# Changing a nanobody against a Rhodospirillum rubrum transcription activator

The target is an effector-binding transcription activator from Rhodospirillum rubrum, or possibly one domain of it.

Target sequence: MPALDVRPLPAMIFASLRHIGPYGEAGETFRKITDWAVSEGVMTPETQILGLSYDDPKTTPAEILRYDACVTLKTPVALPPGMQLMALPACSWVMMTHKGPYETMGETFTKLYAALAEHPTLVPIATGAIEIYVNDPATTAPADLITELGVAVLEGADGF

Starting nanobody, numbered sequentially along the chain: QVQLQESGGGLEQPGGSLRLSCATSGVLSSFHTVGWYRQAPGKQRELVATFIQGSMAFYADFVEGRFTISRDNAKNTVYLQMNGLRPEDTAVYYCHAQLTDDWTYDTEDYWGQGTQVTVSS

Modelled complex:
């Protein structure tokens, strides 16, 4: 069997802003939260821009898809109305790199979930799928965009 | 609709301790966040400590391990144990809770009236 990239990640805290609708339309939501993060001085070289997607677009109508645009925080801070603090526990993640336009991320998620379904012991946790945006779409050609995709997992040797 | 009531503030010496309480009319586990903010005179309100998604507690950097947030779900009450108090901890402390509407995904923020903590210089 091909080896999956399984990484332990620490607990994470985010400032988050919710987008409802097609995942490809989250750009303005990311602009809003990143503008906030810059203006409040919470951006650092360690800050990650990420998304959390909670629904399968193949089975959920596009107009009700749930997505959180997130900026990682070192510690919790006060947020303006409409934003919320989010947390993910320390746990293991199956990760897969997506190189290319954001529109094709679904193909990489399909590969990730297929490989996970064939894995003898890993079981997905319902925490939302993570999308870590490695490079800036404003300065990167679509074919060169890098996004780290991930699903939180538990080791379940007996399906337990 | 959700009401929050703080108590337990007062005057303390540097290095002293206080325990703040926040009684809520809502169910603690239903809040997206519930925790404590503070506001000193002439300063902006700042987060002190909070529970996020009913999970582990998180603290602002300035807490430096001196404060502990806790809760009693049966009493719908959140606490802030404040140890090692310093004059710069002097502020009005507010309980804060946030609900997320499951249908609209809008957030609602609720604030208590505040309780004064004063640490002598």
């Amino acid at each position: 069997m091909p080896a999956l990239d399984v990484r332990p990640l620490p607990a994470m805290i985010f400032a988050s802003l919710r987008h409802i609708g097609p995942y490809g339309e989250a750009g303005e939501t990311f602009r809003k939260i990143t503008d906030w993060a810059v203006s409040e001085g919470v951006m650092t070289p360690e800050t990650q821009i990420l998304g959390l997607s909670y629904d399968d677009p193949k089975t959920t109508p596009a107009e009700i898809l749930r997505y959180d645009a997130c900026v990682t925080l070192k510690t919790p801070v006060a947020l303006p109305p409409g934003m919320q603090l989010m947390a993910l526990p320390a746990c293991s993640w199956v990760m897969m790199t997506h190189k290319g336009p954001y529109e094709t991320m679904g193909e990489t998620f399909t590969k990730l979930y297929a490989a996970l379904a064939e894995h003898p012991t890993l079981v997905p946790i319902a925490t939302g799928a993570i999308e870590i945006y490695v490079n800036d779409p404003a300065t990167t050609a679509p074919a060169d965009l890098i996004t780290e995709l991930g699903v939180a997992v538990l080791e379940g040797a007996d399906g337990f | 609709q959700v009401q929050l009531q703080e108590s337990g503030g007062g005057l303390e010496q540097p290095g002293g301790s206080l325990r703040l309480s926040c009684a809520t009319s809502g169910v603690l586990s239903s809040f997206h966040t519930v925790g404590w903010y503070r506001q000193a005179p002439g300063k902006q309100r700042e987060l002190v400590a909070t529970f996020i998604q009913g999970s582990m507690a998180f603290y602002a950097d300035f807490v430096e391990g001196r404060f502990t947030i806790s809760r009693d779900n049966a009493k719908n009450t959140v606490y802030l144990q404040m140890n090692g108090l310093r004059p710069e901890d002097t502020a009005v402390y507010y309980c804060h809770a946030q609900l997320t509407d499951d249908w609209t995904y809008d957030t609602e923020d609720y604030w208590g009236q505040g309780t004064q903590v004063t640490v002598s210089s």

All structures and binding effects here are computed, not measured.

## Arg33, Trp58 and Tyr98

Q: The nanobody gets arginine in place of Thr33, tryptophan in place of Phe58 and tyrosine in place of Gln98. Phe58, in CDR2, rests against target Ile13, Pro76 and Ala87, while the other two graze the target's Met83 to Leu85 stretch. Will the target be bound less tightly?

A: Yes, predicted binding is far weaker, and no reliable complex emerges. Three larger side chains may crowd the interface, though this candidate cannot separate their effects.

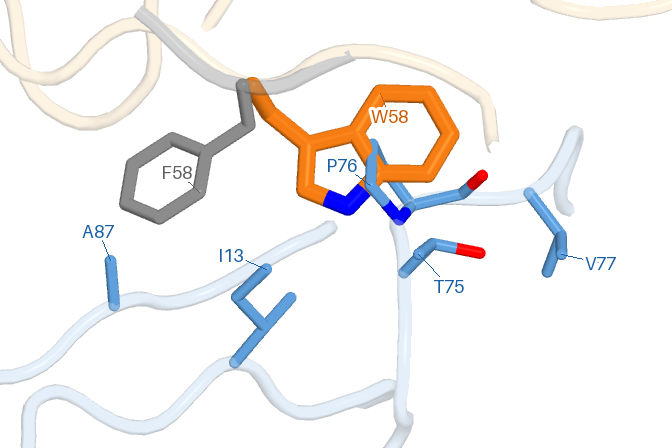
Tryptophan (orange) in place of Phe58 (gray), overlaid on the earlier pose, with target Ile13, Pro76 and Ala87 in blue. Each close-up shows one of several predicted models, with close polar atoms joined by dashes; the text counts only contacts that most of the models share.

## Asn100 and Tyr103

Q: In CDR3, Thr100 hydrogen-bonds to target Gln84, and Trp103 has no steady partner. Should asparagine in place of Thr100, with tyrosine in place of Trp103, be considered a gain-of-binding variant?

A: Yes, it gains predicted binding and becomes the running best. The contacts do not explain why: Asn100 only brushes target Gln84, Tyr103 grazes target Arg66, and binder His32 loses its hydrogen bond to Gln84.

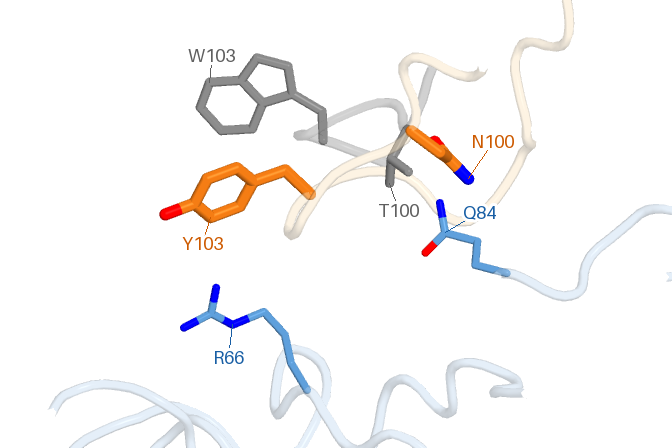
Tyrosine in place of Trp103 and asparagine in place of Thr100, with target Arg66 and Gln84.

## Ser50, Ile58 and Asp100

Q: This candidate has serine in place of Thr50, isoleucine in place of Phe58 and aspartate in place of Asn100. Thr50 and Asn100 skim target Leu85 and Gln84 respectively, and Phe58 covers target Ile13, Pro76 and Ala87. What happens to binding?

A: Modelled binding is severely impaired. Ile58 touches target Ile13 and Leu85 but misses Pro76 and Ala87, while Ser50 and Asp100 make no lasting contact. Losing the broad aromatic ring may contribute.

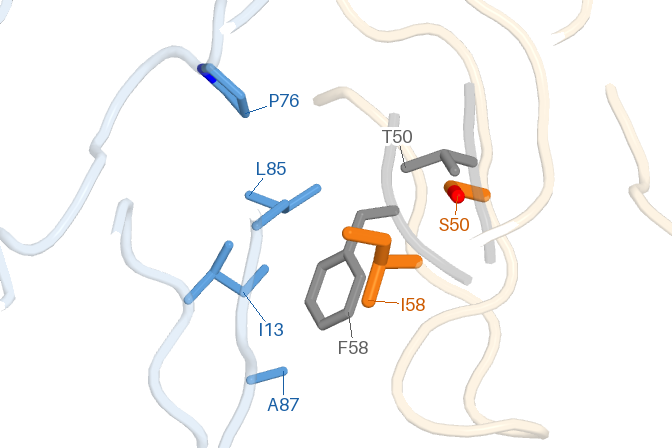
Isoleucine in place of Phe58 and serine in place of Thr50, with target Ile13, Pro76, Leu85 and Ala87.

## Tyr58, Lys59 and Phe105

Q: Next come tyrosine in place of Phe58, lysine in place of Tyr59 and phenylalanine in place of Tyr105. Phe58 occupies the target's Ile13 patch, Tyr59 grazes target Thr75 and Pro76, and Tyr105 leans on target Ile20. Will binding be looser?

A: Yes, it is predicted to be looser. Phe105 adds contact with target Arg18, but Tyr58 loses target Ala87 and Lys59 finds no steady partner. A hydroxyl at 58 may suit the nonpolar patch poorly, although that change is not isolated.

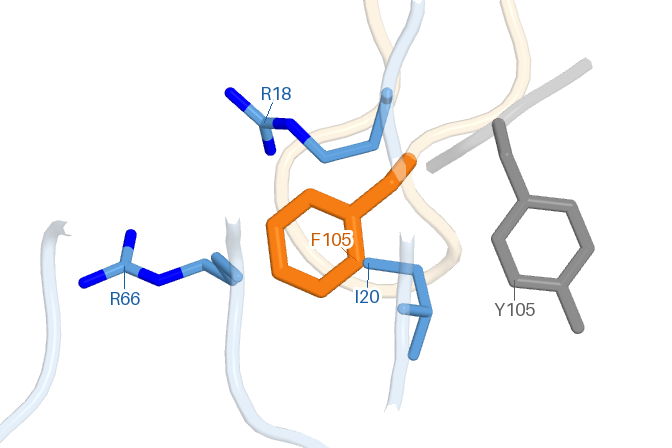
Phenylalanine in place of Tyr105, with target Arg18, Ile20 and Arg66.

## Ser107

Q: Thr107, in CDR3, lightly touches target Gly82. Does serine in place of Thr107 count as a gain in binding?

A: No, the computed effect is about neutral, so threonine stays. Ser107 brushes target Gln84, and binder Tyr105 picks up target Leu17. Threonine's extra methyl group apparently matters little.

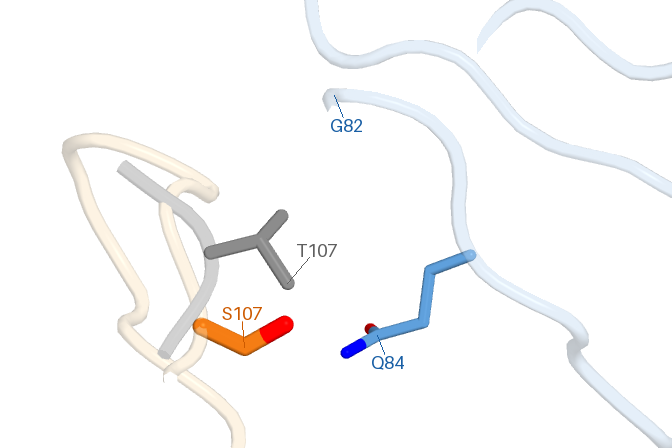
Serine in place of Thr107, with target Gly82 and Gln84.

## Gly33

Q: Thr33, in CDR1, just reaches target Leu85. What does glycine in place of Thr33 do to binding?

A: It impairs predicted binding. Gly33 makes no steady contact. Since the lost contact is so light, the cost may also reflect a more flexible loop.

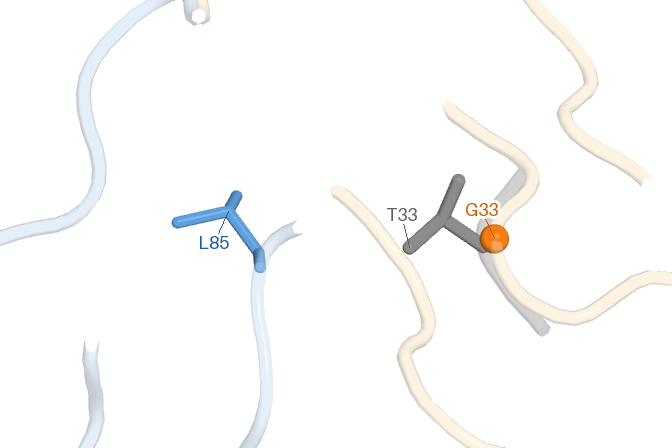
Glycine in place of Thr33, with target Leu85.

## Tyr32

Q: His32, also in CDR1, lies against target Gln84 and hydrogen-bonds to the backbone of target Leu85. Will the target be held less tightly with tyrosine in place of His32?

A: Yes, less tightly in the prediction. Tyr32 contacts target Gln84 and Met86 but lacks the backbone bond, and binder Gln53 loses its hold on target Met86 and Ala87. The longer side chain probably cannot reproduce histidine's bonding geometry.

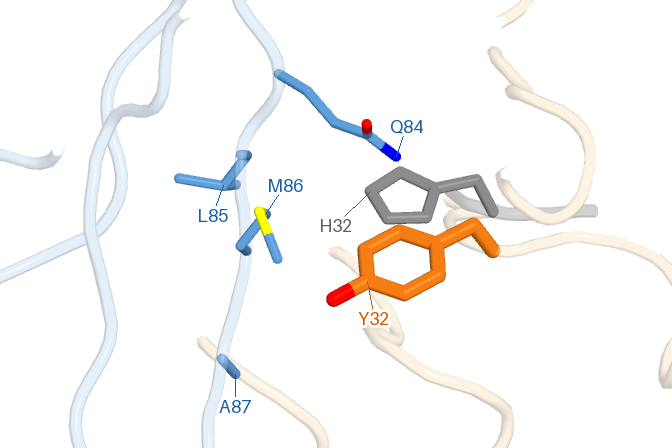
Tyrosine in place of His32, with target Gln84 through Ala87.

## Trp52, Ile53 and Gln103

Q: Here the binder has tryptophan in place of Ile52, isoleucine in place of Gln53 and glutamine in place of Tyr103. In CDR2, Ile52 lies along target Leu85 to Ala87, while Gln53 touches Met86 and bonds to the Ala87 backbone. Tyr103 grazes target Arg66. Is this a gain-of-binding variant?

A: No, predicted binding falls sharply, with no dependable bound structure. Tryptophan may be too bulky, and isoleucine's side chain cannot hydrogen-bond, but the blame cannot be divided.

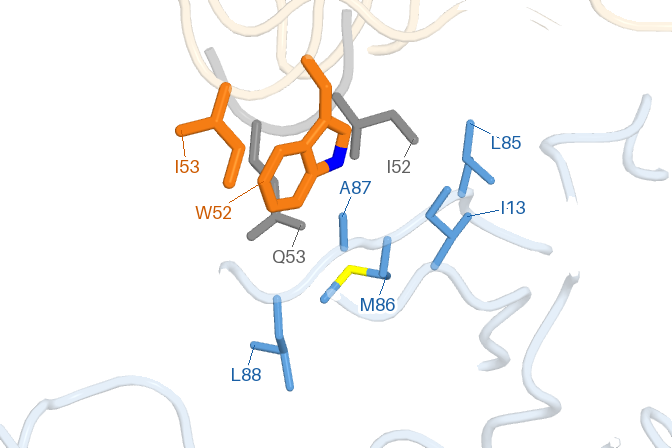
Tryptophan in place of Ile52 and isoleucine in place of Gln53, with target Ile13 and Leu85 through Leu88.

## His98 and Asp103

Q: Binder Gln98 skims target Met83 and Gln84, and binder Tyr103 skims target Arg66. What do histidine in place of Gln98 and aspartate in place of Tyr103 do to binding?

A: They greatly impair computed binding, leaving no trustworthy placement for the nanobody. Such light original contacts do not explain so large a loss. One or both residues may help shape CDR3.

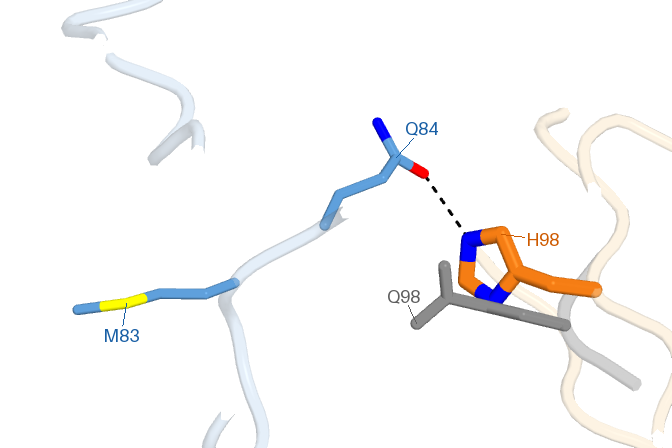
Histidine in place of Gln98, with target Met83 and Gln84.

## Tyr32, Phe105 and Tyr107

Q: This candidate combines tyrosine in place of His32, phenylalanine in place of Tyr105 and tyrosine in place of Thr107. The originals respectively bond to the target's Leu85 backbone, rest on its Ile20 and graze its Gly82. Will binding weaken?

A: Yes, it is expected to weaken. Tyr107 settles against target Gln84, but Phe105 only brushes target Arg18. Binder positions 32 and 53 lose their bonds to the target backbone, as with Tyr32 alone, which plausibly contributes.

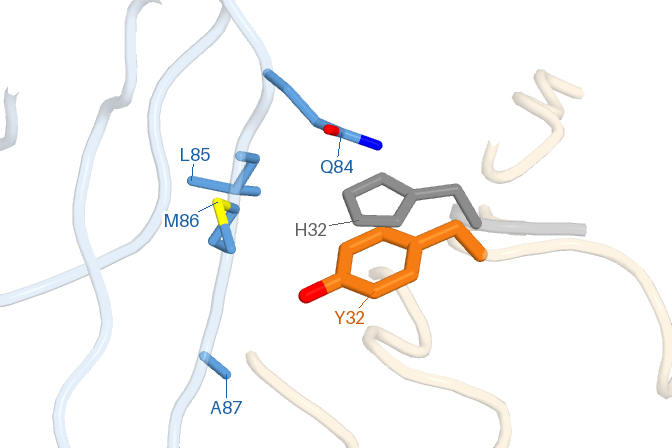
Tyrosine in place of His32, with target Gln84, Leu85, Met86 and Ala87.

## Thr52 and Ile107

Q: Binder Ile52 spans target Leu85, Met86 and Ala87, while binder Thr107 just reaches target Gly82. Do threonine in place of Ile52 and isoleucine in place of Thr107 amount to a gain in binding?

A: No, the predicted loss is large. Ile107 presses against target Gly82 and Gln84, but Thr52 keeps only Ala87. Binder Gln53, Phe58 and Asp61 each lose a contact too. A smaller, more polar residue at 52 probably covers this hydrophobic strand poorly, though the changes are not tested separately.

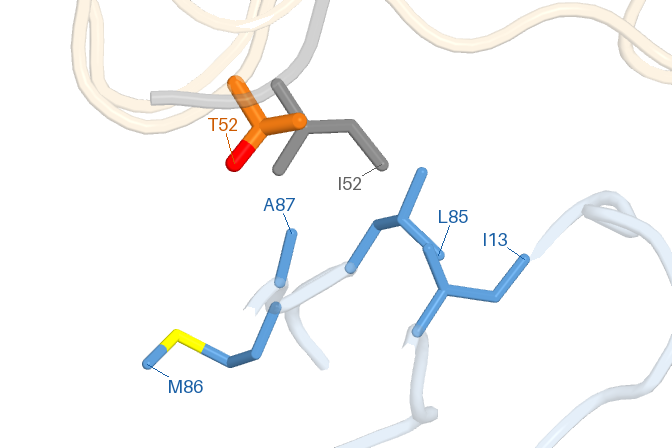
Threonine in place of Ile52, with target Ile13 and Leu85 through Ala87.

## Trp53, Phe59 and Gln102

Q: The changes are tryptophan in place of Gln53, phenylalanine in place of Tyr59 and glutamine in place of Asp102. Gln53 bonds to the target's Ala87 backbone, and Tyr59 skims target Thr75 and Pro76. Asp102 makes a backbone hydrogen bond to target Arg18 and a salt bridge with target Arg66. How does binding respond?

A: It is badly impaired in the model, which finds no convincing complex. Losing Gln53's hydrogen bond, Asp102's charge or both could be responsible.

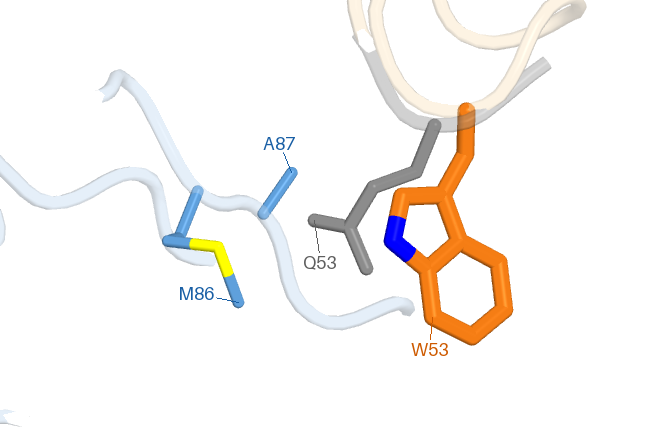
Tryptophan in place of Gln53, overlaid on the earlier pose, with target Met86 and Ala87.

## Asp58

Q: Binder Phe58 sits on target Ile13, Pro76 and Ala87. Will the target be bound less tightly with aspartate in place of Phe58?

A: Yes, far less tightly by prediction, and no reliable bound arrangement appears. A short, charged side chain is costly to bury and probably cannot replace the ring against these nonpolar residues.

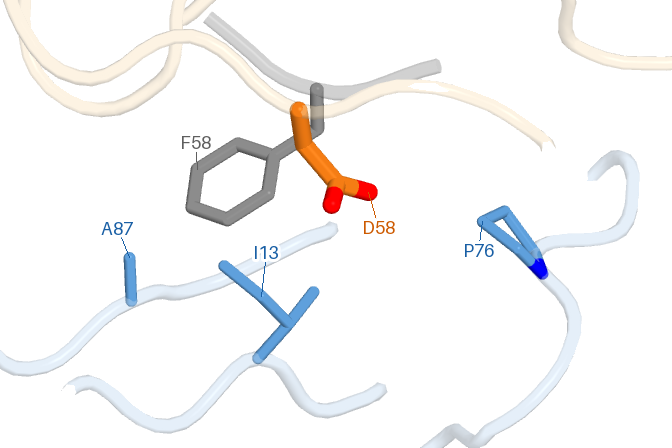
Aspartate in place of Phe58, with target Ile13, Pro76 and Ala87.

## Asp55, Leu59 and Ser100

Q: This candidate carries aspartate in place of Ser55, leucine in place of Tyr59 and serine in place of Asn100. Ser55 has no steady partner, Tyr59 grazes target Thr75 and Pro76, and Asn100 grazes target Gln84. Is it a gain-of-binding variant?

A: Yes, it gains predicted binding, and all three changes enter the running best. Ser100 hydrogen-bonds to Gln84, while Asp55 and Leu59 add no contacts. Binder Tyr103 now rests on target Ile20 and forms backbone-mediated hydrogen bonds with target Arg18 and Ile64. CDR3 may be better seated, but no single change can claim the credit.

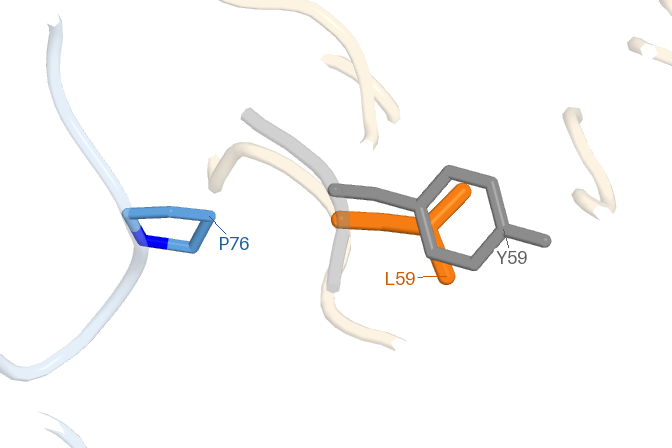
Leucine in place of Tyr59, with target Pro76.

## Tyr59 and Ser107

Q: In the running best, Leu59 skims target Thr75 and Pro76, and Thr107 now lies against target Gln84. What do tyrosine in place of Leu59 and serine in place of Thr107 do to binding?

A: They leave predicted binding about unchanged and are not kept. Tyr59 and Ser107 touch the same partners lightly. Binder Tyr103 loses its new contacts, while binder Tyr105 gains a hydrogen bond to target Ser16, perhaps compensating.

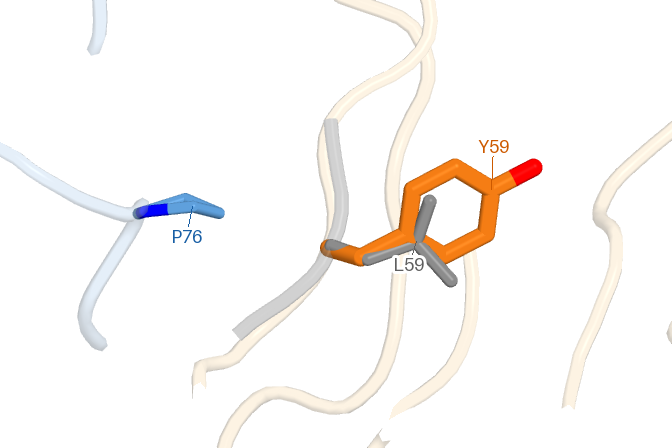
Tyrosine in place of Leu59, with target Pro76.

## Leu100

Q: Binder Ser100 hydrogen-bonds to target Gln84. Will the target be held less tightly with leucine in place of Ser100?

A: No, it is predicted to be held more tightly, making this the running best. Leu100 trades the hydrogen bond for packing against Gln84, although binder His32 stops packing there and binder Tyr103 stops packing against target Ile64. Covering glutamine's methylene groups may be worth more than a bond that water could also supply.

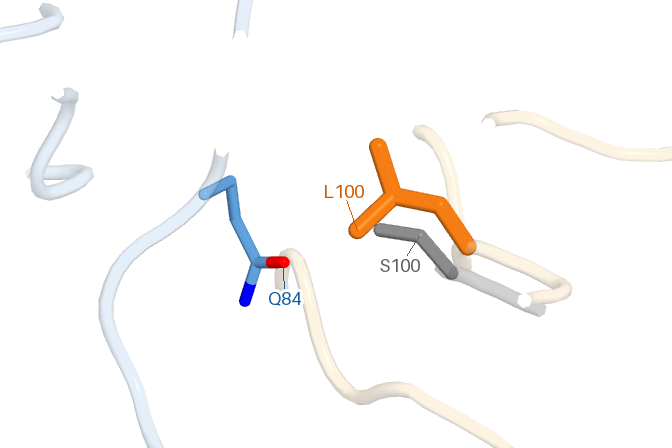
Leucine in place of Ser100, with target Gln84.

## Trp58

Q: Binder Phe58 still covers target Ile13, Pro76 and Ala87. Should tryptophan in place of Phe58, on its own, be considered a gain-of-binding variant?

A: No, it loses a great deal of predicted binding. Trp58 reaches target Ile13, Leu73, Thr75, Pro76 and Leu85 but leaves Ala87, and binder Leu47 loses target Val77. The larger ring may nudge the interface out of its preferred fit, despite touching more of the target.

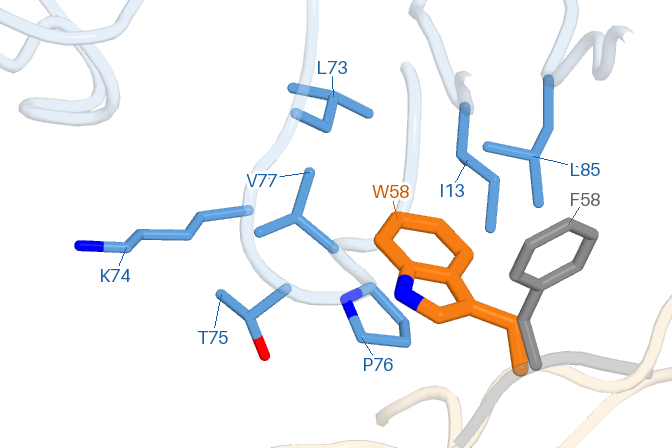
Tryptophan in place of Phe58, with target Ile13, Leu73 through Val77, and Leu85.

## The overall best design

The Leu100 candidate is the overall best, with predicted binding far better than at the start. It carries aspartate in place of Ser55, leucine in place of Tyr59, leucine in place of Thr100 and tyrosine in place of Trp103.

Final sequence: QVQLQESGGGLEQPGGSLRLSCATSGVLSSFHTVGWYRQAPGKQRELVATFIQGDMAFLADFVEGRFTISRDNAKNTVYLQMNGLRPEDTAVYYCHAQLLDDYTYDTEDYWGQGTQVTVSS

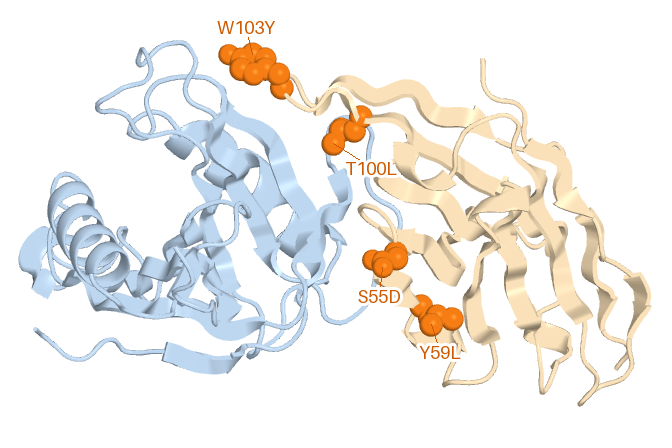
The final complex, with the target pale blue, the binder pale orange and side chains that differ from the start as orange spheres.

## What this target wants from a binder

The predictions favor a close fit along the target's Gln84 to Ala87 strand and the neighbouring Ile13 and Pro76. On the binder, that means a medium-sized hydrophobic side chain like Ile52, a plain phenyl ring at 58, and His32 and Gln53 to hydrogen-bond to the strand's backbone. Framework Leu47 and Asp61 extend the contact over target Thr75 to Val77.

In CDR3, they favor leucine over serine at 100, the only improvement traced to a single change. Asp102, Tyr103 and Tyr105 supply hydrogen bonds and aromatic surface around target Arg18, Ile20, Arg66 and Asp68, though their individual worth is untested. Position 107 accepts threonine or serine.

The predictions disfavor aspartate or tryptophan at binder position 58, tyrosine at 32 and glycine at 33. Every combination altering Ile52, Gln53, Gln98 or Asp102 also fares much worse. Extra contacts are a poor guide to modelled binding when they come at the expense of the fit along the target's strand.